# Mutations in a minibinder designed against a Weeksellaceae DNA polymerase

Target, a DNA-directed DNA polymerase from Weeksellaceae, possibly a single domain of it: MRKEKILAIDLETTGLDPFIDYIVSIAISFEKGTGFNIVLPFYKNKARAKEFLRPILPILEDETITKVFHNAKFDLKFFHQYGIDIKGEIIDTMILDYLLDPNRKTHGLKEISELHLQYHQISYKEMLKDIVIVDVPKEELTKYACEDADLTLQLYHYLIQQLNQNWNGYSN

Starting binder, 67 residues: MLTEEEKEEKQDKRIAEFLLSMFDGNKERAEKVLEEIVESGLYFEMFFYDRKKGKVKVIAVRLPKEE

In silico complex, binder last:
């Protein structure tokens, strides 16, 4: 039986508004403990930045590859502004965590990584150290972004396992 | 010191390795994607991070010459 490929994807952006902010990098993870980061050095020119995404567009648009995000609407809105239609099954680990525990107040990536995986991340602010994200050295940006993508991948596997256990209890 | 042609060949090899890893060794899929990349006149800035090694590896840096 052939396993389906699963990609966790994380965007680093200049801000939170997909209409006025830009993608700075795209990190993907498909193997625990690792990640790849695509950096967009001409970020203010979306057409030119999109050229740097051409090597991975076939992957993003592949319907047989499941894409996992934490807070998927955020990332998908940014991709939409670039004219990129992410295809395949879309899974949101924030929603999966809500389904597992709807009573907990927050489901942020760093919080649930510590809760479920016992993994403590540095904050976004600690990573920036008073500079703007476009000036962060690419090595440091890559470490941070790949960490987020990797943890999203690991959370997907954890949460699916937990929800399957609960589902089997209900479906009798 | 690598010539520009040697740098591009090395980066093309690393891109191919990335694609093979992405598709779990499925050469047909990886070759199809590589052909699309090569035909597009590729601009590519990609890095790899392995937390166990703690180092960032450059996969490819191929920037437009006109900036």

The site had two adjoining parts. Along a target strand containing Gly35, Asn37 and Val39, the binder's first strand paired through backbone hydrogen bonds, with side chains reaching the target helix bearing Lys138, Thr142 and Lys143. Beside this, the binder's helices covered a largely hydrophobic target surface that included Phe30, Phe36, Pro55 and Ile59.

All structures and outcomes here are computed predictions, and no affinity was measured. Each variant was built from, and compared with, the working design, meaning the best one up to that point. Mutated positions always belong to the binder.

## The paired strand and its surroundings

The first variant changed phenylalanine 44 to tyrosine, at a first-strand position resting against target Pro55. It ranked worse. Tyr44 kept that contact, while binder Asp24 lost its salt bridge to target Lys5. The added hydroxyl found no steady partner, which may have been a cost on this nonpolar surface.

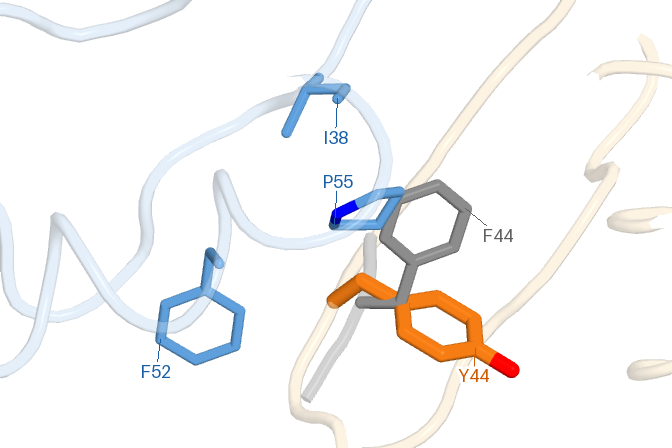
Phenylalanine 44 to tyrosine near target Ile38, Phe52 and Pro55, with the old side chain gray, the new one orange and target residues blue. Only one of the repeated predictions is pictured each time, with dashes for its possible hydrogen bonds; a bond that most other predictions lack is treated as absent in the text.

The next combined phenylalanine 44 to tyrosine with arginine 29 to glutamate and valine 56 to isoleucine. Arg29, in the second helix, had formed a salt bridge with target Asp62, and Val56, in the second strand, had touched target Glu139, Thr142 and Lys143. The result was a predicted loss. The pose shifted, Glu29 made no lasting contact, and Ile56 kept valine's partners. Tyr44 hydrogen-bonded to the target backbone at Phe52 and Leu53. Losing the salt bridge may have hurt, but its effect could not be separated from the others.

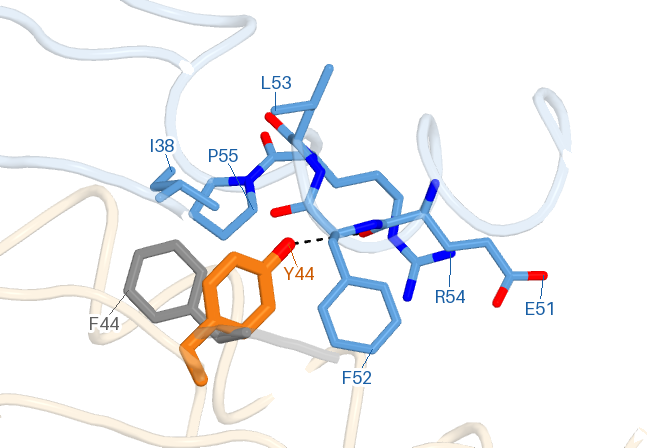
Phenylalanine 44 to tyrosine, with target Ile38 and Glu51 through Pro55.

Another variant changed tyrosine 49 to asparagine. Tyr49 had paired with the backbone of target Gly35 and laid its ring against target Lys143 and Cys146. A large predicted loss followed, and the binder could no longer be placed reliably. Asparagine is smaller, more polar and less suited to strands, so it probably gave up the ring's packing and unsettled the pairing.

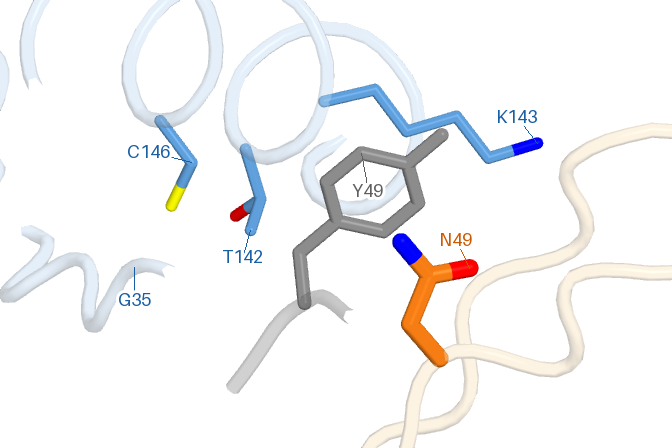
Tyrosine 49 to asparagine, laid onto the earlier design's pose, with target Gly35, Thr142, Lys143 and Cys146.

Glycine 54 to tryptophan altered a second-strand residue that had only grazed target Lys143. This variant ranked far worse, and its binding mode was uncertain. The bulky ring may not have fitted, or the binder's fold may have needed glycine's backbone freedom near the turn between its strands.

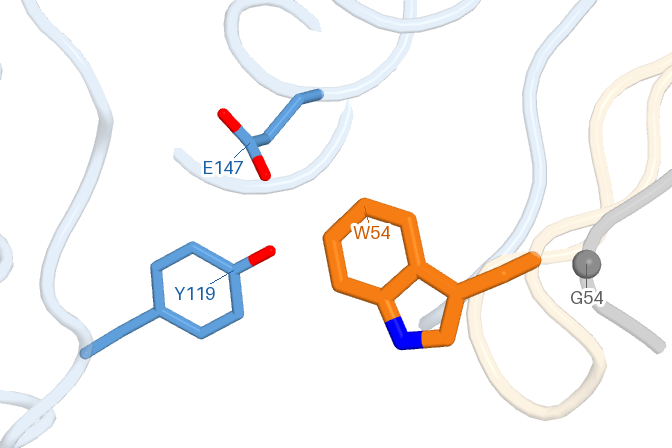
Glycine 54 to tryptophan, with target Tyr119 and Glu147.

Phenylalanine 47 to tyrosine concerned the middle of the first strand, where Phe47 had paired with target Asn37 and contacted target Val39, Lys138 and Thr142. It gave a predicted gain and became the working design. Tyr47 had the same partners, so the contacts did not explain the gain. A hydroxyl may simply suit the partly polar surroundings.

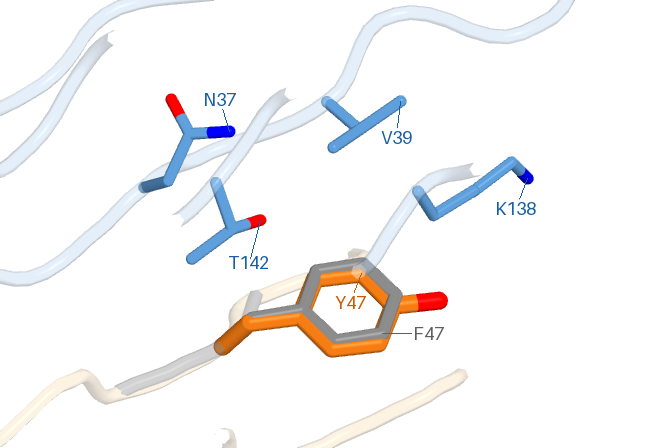
Phenylalanine 47 to tyrosine, with target Asn37, Val39, Lys138 and Thr142.

Phenylalanine 44 to tyrosine was then applied to this design, in which Phe44 touched target Ile38, Pro55 and Ile56. The variant ranked worse. Of those contacts Tyr44 retained only Pro55, suggesting a poorer fit, although binder Glu36 gained a salt bridge to target Arg54.

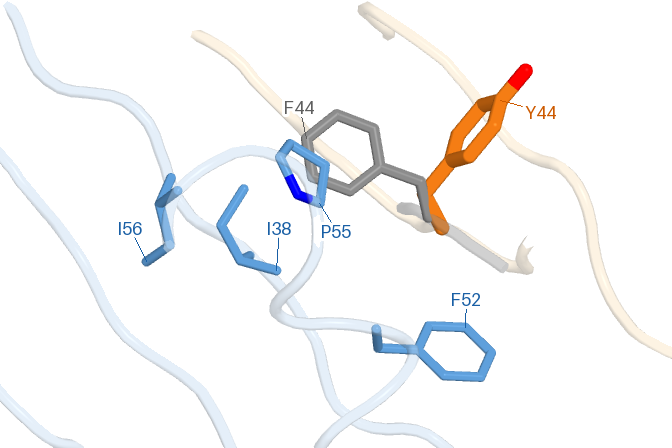
Phenylalanine 44 to tyrosine, with target Ile38, Phe52, Pro55 and Ile56.

## The first helix and the adjoining sheet

Phenylalanine 23 to methionine replaced a ring near the end of the first helix that had only brushed target Ile59, Asp62 and Ile65. This ranked better and was carried forward. Met23 settled against target Lys5, Phe30 and Ile65, and the pose shifted. Binder Asp12 gained a salt bridge to target Arg54, while binder Ser21 and Met22 gave up some contacts. The flexible side chain probably fitted where the rigid ring could not, letting the helix reseat.

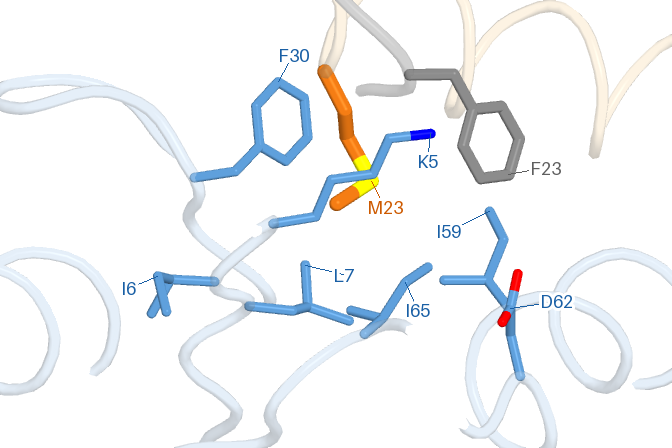
Phenylalanine 23 to methionine, with target residues including Lys5, Leu7, Phe30 and Ile65.

One variant combined phenylalanine 18 to isoleucine, tyrosine 43 to leucine and tyrosine 47 to threonine. Phe18, in the first helix, had contacted target Phe36, and Tyr43, in a loop, target Phe52. Tyr47 had paired with target Asn37 and touched Val39, Lys138 and Thr142. The predicted loss was large, leaving no dependable model of the complex. Removing these rings together likely stripped away too much packing, but no single mutation could be blamed.

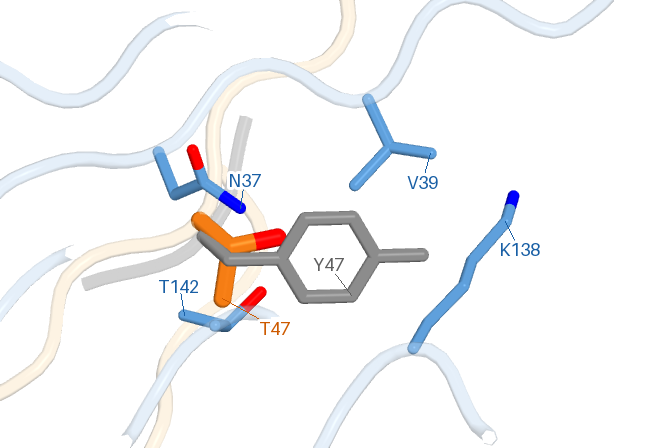
Tyrosine 47 to threonine, with target Asn37, Val39, Lys138 and Thr142.

Phenylalanine 44 to tyrosine was tested in the Met23 design, where Phe44 had no steady target contact. The outcome was a predicted loss. Tyr44 nevertheless reached target Ile38, Phe52 and Pro55 and hydrogen-bonded to the Phe52 backbone. These added contacts did not explain the ranking.

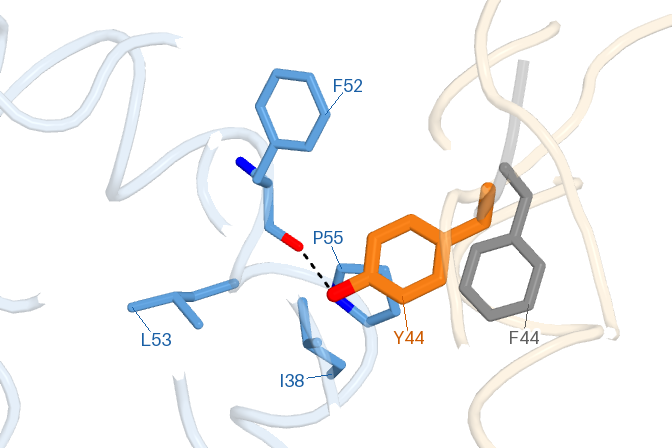
Phenylalanine 44 to tyrosine, with target Ile38, Phe52, Leu53 and Pro55.

Alanine 16 to threonine came with valine 58 to arginine and leucine 63 to lysine. Ala16, in the first helix, had lightly touched target Pro55, Pro58 and Ile59. Neither Val58, in the second strand, nor Leu63, in a loop, had held a steady target contact. The variant ranked better, and all three mutations entered the working design. Thr16 hydrogen-bonded to the backbone of target Pro55 and lay against Pro58 and Ile59, while Arg58 and Lys63 formed no persistent contacts. Binder Tyr49 also gained a hydrogen bond to target Glu147. Threonine's hydroxyl and methyl offered a plausible explanation, though no variant isolated that mutation.

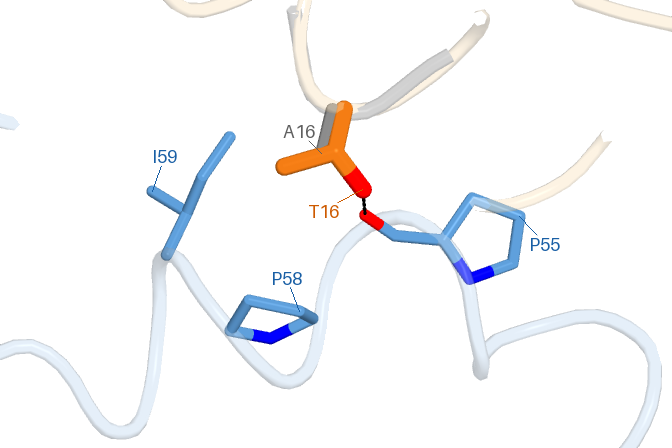
Alanine 16 to threonine, with target Pro55, Pro58 and Ile59.

The following variant changed leucine 20 to isoleucine, glutamate 45 to phenylalanine and arginine 51 to proline. Leu20, in the first helix, had touched target Ile59, and Glu45, in the first strand, had formed a salt bridge with target Lys138. Arg51, in a loop, had bonded to the backbone of target Gly33, contacted Tyr119 and formed a salt bridge with Asp150. It ranked far worse. Ile20 kept its contact, and Phe45 paired with target Val39 and touched Pro41, but both salt bridges vanished. Pro51, lacking an amide hydrogen, touched Gly33 without bonding to it, and binder Tyr49 lost target Glu147. These polar losses were the likely cause, in unknown proportions.

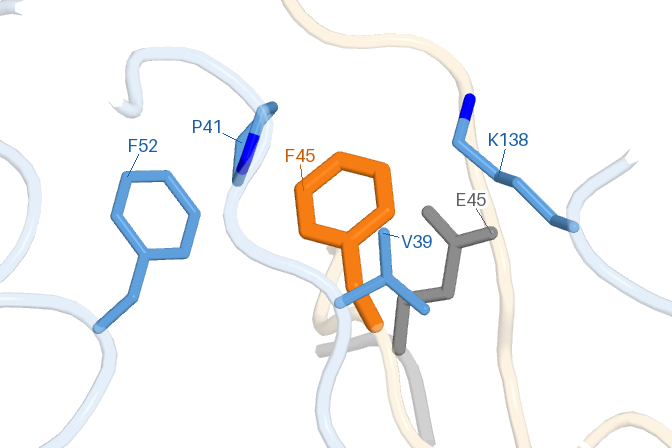
Glutamate 45 to phenylalanine, with target Val39, Pro41, Phe52 and Lys138.

## The margins of the interface

Glutamine 11 to phenylalanine altered a first-helix position with no lasting target contact. A predicted loss resulted. Phe11 found no partner either. Elsewhere, binder Phe44 gained packing and binder Tyr49 lost its hold on target Glu147. An exposed hydrophobic ring may have been unfavorable, but the local contacts offered no explanation.

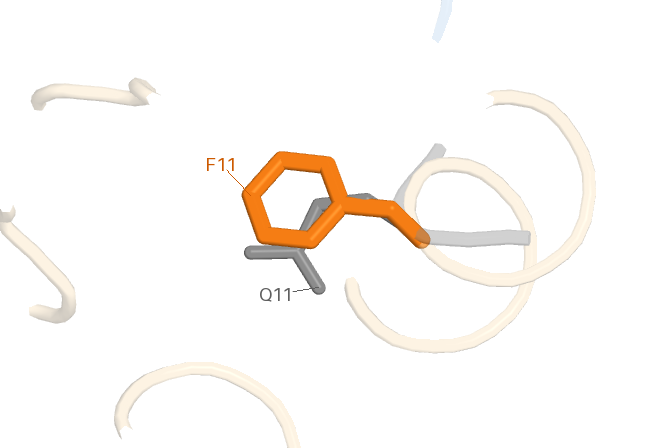
Glutamine 11 to phenylalanine, with no target residue close enough to be drawn.

Phenylalanine 44 to tyrosine was next made in the Thr16 design, where Phe44 also lacked a steady partner. The ranking was essentially unchanged, and Phe44 stayed. Tyr44 touched target Phe52 and Pro55 and hydrogen-bonded to the Phe52 backbone. That bond may at best have repaid the cost of taking the hydroxyl out of water.

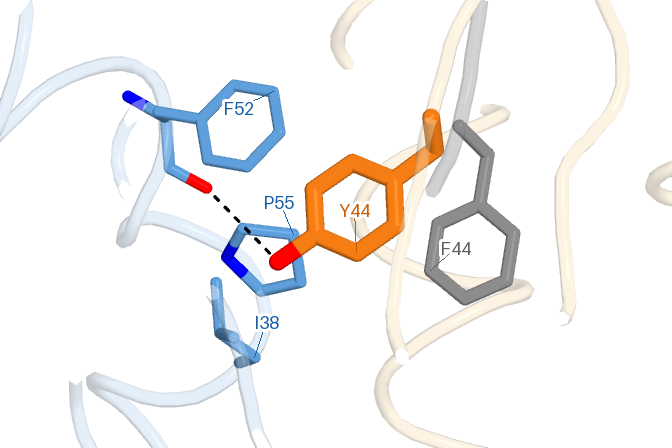
Phenylalanine 44 to tyrosine, with target Ile38, Phe52 and Pro55.

Glutamate 4 to lysine reversed a charge at the start of the first helix, where Glu4 had no regular contact with the target. The variant ranked about the same and was not kept. Lys4 also stayed clear of the target, presumably facing solvent.

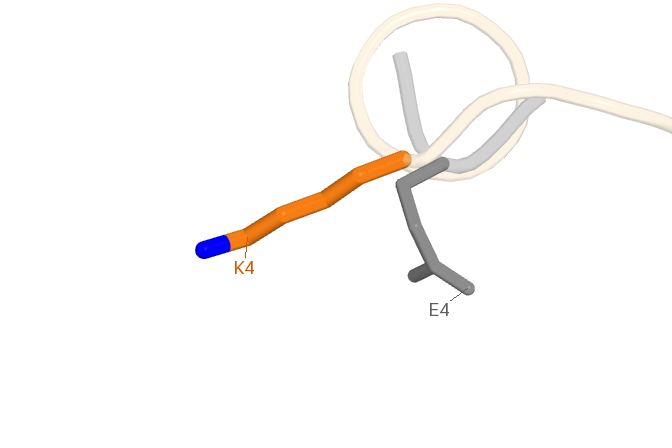
Glutamate 4 to lysine, with no target residue near enough to be shown.

Glutamate 8 to tyrosine replaced a first-helix residue that had formed a salt bridge with target Arg54. There was no clear predicted change, and Glu8 remained. Tyr8 only skimmed Arg54. The bridge appeared dispensable, perhaps because binder Asp12 engaged the same arginine.

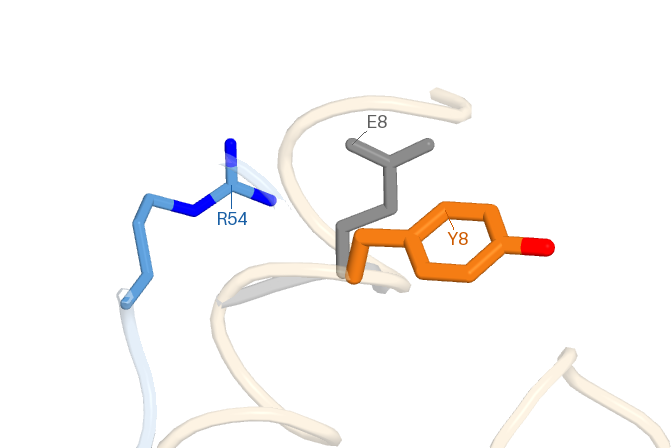
Glutamate 8 to tyrosine, with target Arg54.

Leucine 20 to phenylalanine enlarged a side chain that had rested on target Ile59. It ranked level with the working design, which kept Leu20. Phe20 extended to target Pro58 and Ile65 as well, so there seemed to be room for a ring but little benefit from it.

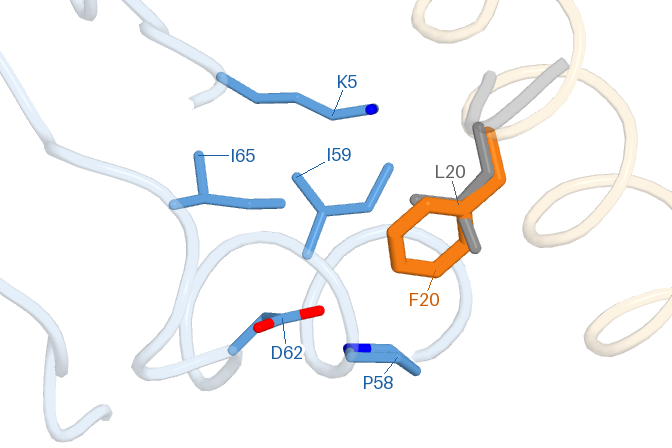
Leucine 20 to phenylalanine, with target Lys5, Pro58, Ile59, Asp62 and Ile65.

Aspartate 24 to tyrosine changed the end of the first helix, where Asp24 had formed a salt bridge with target Lys5. The prediction hardly moved, and the mutation was not adopted. Tyr24 leaned against Lys5, and binder Met23 gained a backbone hydrogen bond to that lysine, which may have offset the lost bridge.

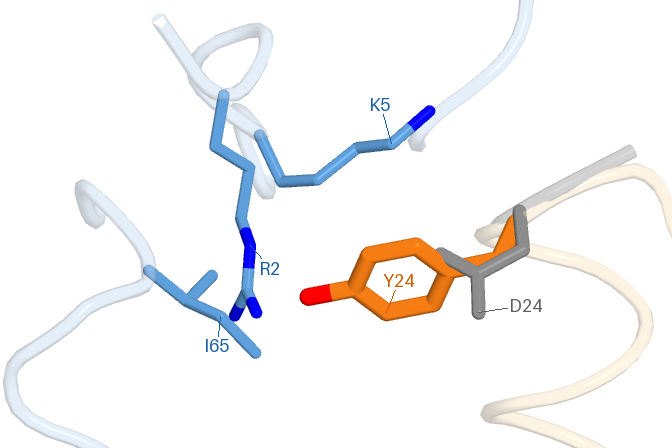
Aspartate 24 to tyrosine, with target Arg2, Lys5 and Ile65.

A further variant combined aspartate 12 to glutamate, methionine 46 to phenylalanine and aspartate 50 to serine. Asp12, in the first helix, had formed a salt bridge with target Arg54 and touched Pro55. In the first strand, Met46 had contacted target Phe36 and Ile38, and Asp50 had grazed target Gly33 and Thr34. This ranked worse. Glu12 and Phe46 kept the same partners, and Ser50 still brushed Gly33, so the contacts did not reveal the cause.

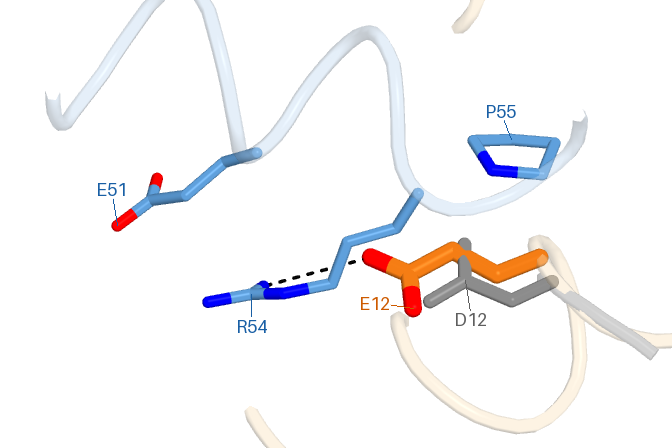
Aspartate 12 to glutamate, with target Glu51, Arg54 and Pro55.

## The final design and the target's preferences

The best design carried alanine 16 to threonine, phenylalanine 23 to methionine, phenylalanine 47 to tyrosine, valine 58 to arginine and leucine 63 to lysine. It ranked far better than the start, and its interface was predicted with confidence.

Final binder: MLTEEEKEEKQDKRITEFLLSMMDGNKERAEKVLEEIVESGLYFEMYFYDRKKGKVKRIAVRKPKEE

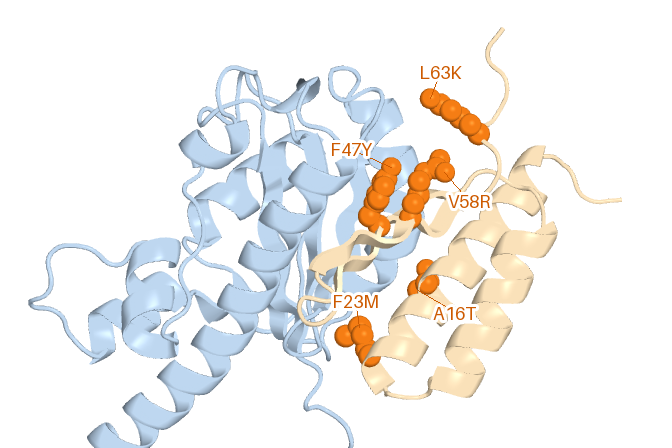
The whole final complex, with the target pale blue, the binder pale orange and side chains that differ from the start as orange spheres.

The predictions favored a binder strand paired along target Gly33, Gly35 and Asn37, with tyrosines at binder positions 47 and 49 reaching the target helix from Lys138 to Glu147. In the final model, binder Glu45 and Arg51 flanked them with charges complementary to target Lys138 and Asp150, and binder Met46 and Phe48 covered target Phe36.

On the first helix, the predictions favored a flexible hydrophobic residue at position 23, against target Phe30 and Ile65. Nonpolar binder residues Phe18, Leu19, Leu20 and Met22 filled out this face, and Asp12 met target Arg54. Threonine at binder position 16 appeared to suit the backbone of target Pro55, though it was tested only with other mutations. Binder positions 4, 8, 20 and 24 tolerated the single substitutions tried, without predicted gain.

The predictions most strongly disfavored asparagine at binder position 49, tryptophan at 54, removing the rings at 18, 43 and 47 together, and the combination that removed the charges at 45 and 51. Phenylalanine at 11 ranked worse, and tyrosine at 44 never ranked better, even when it added a hydrogen bond.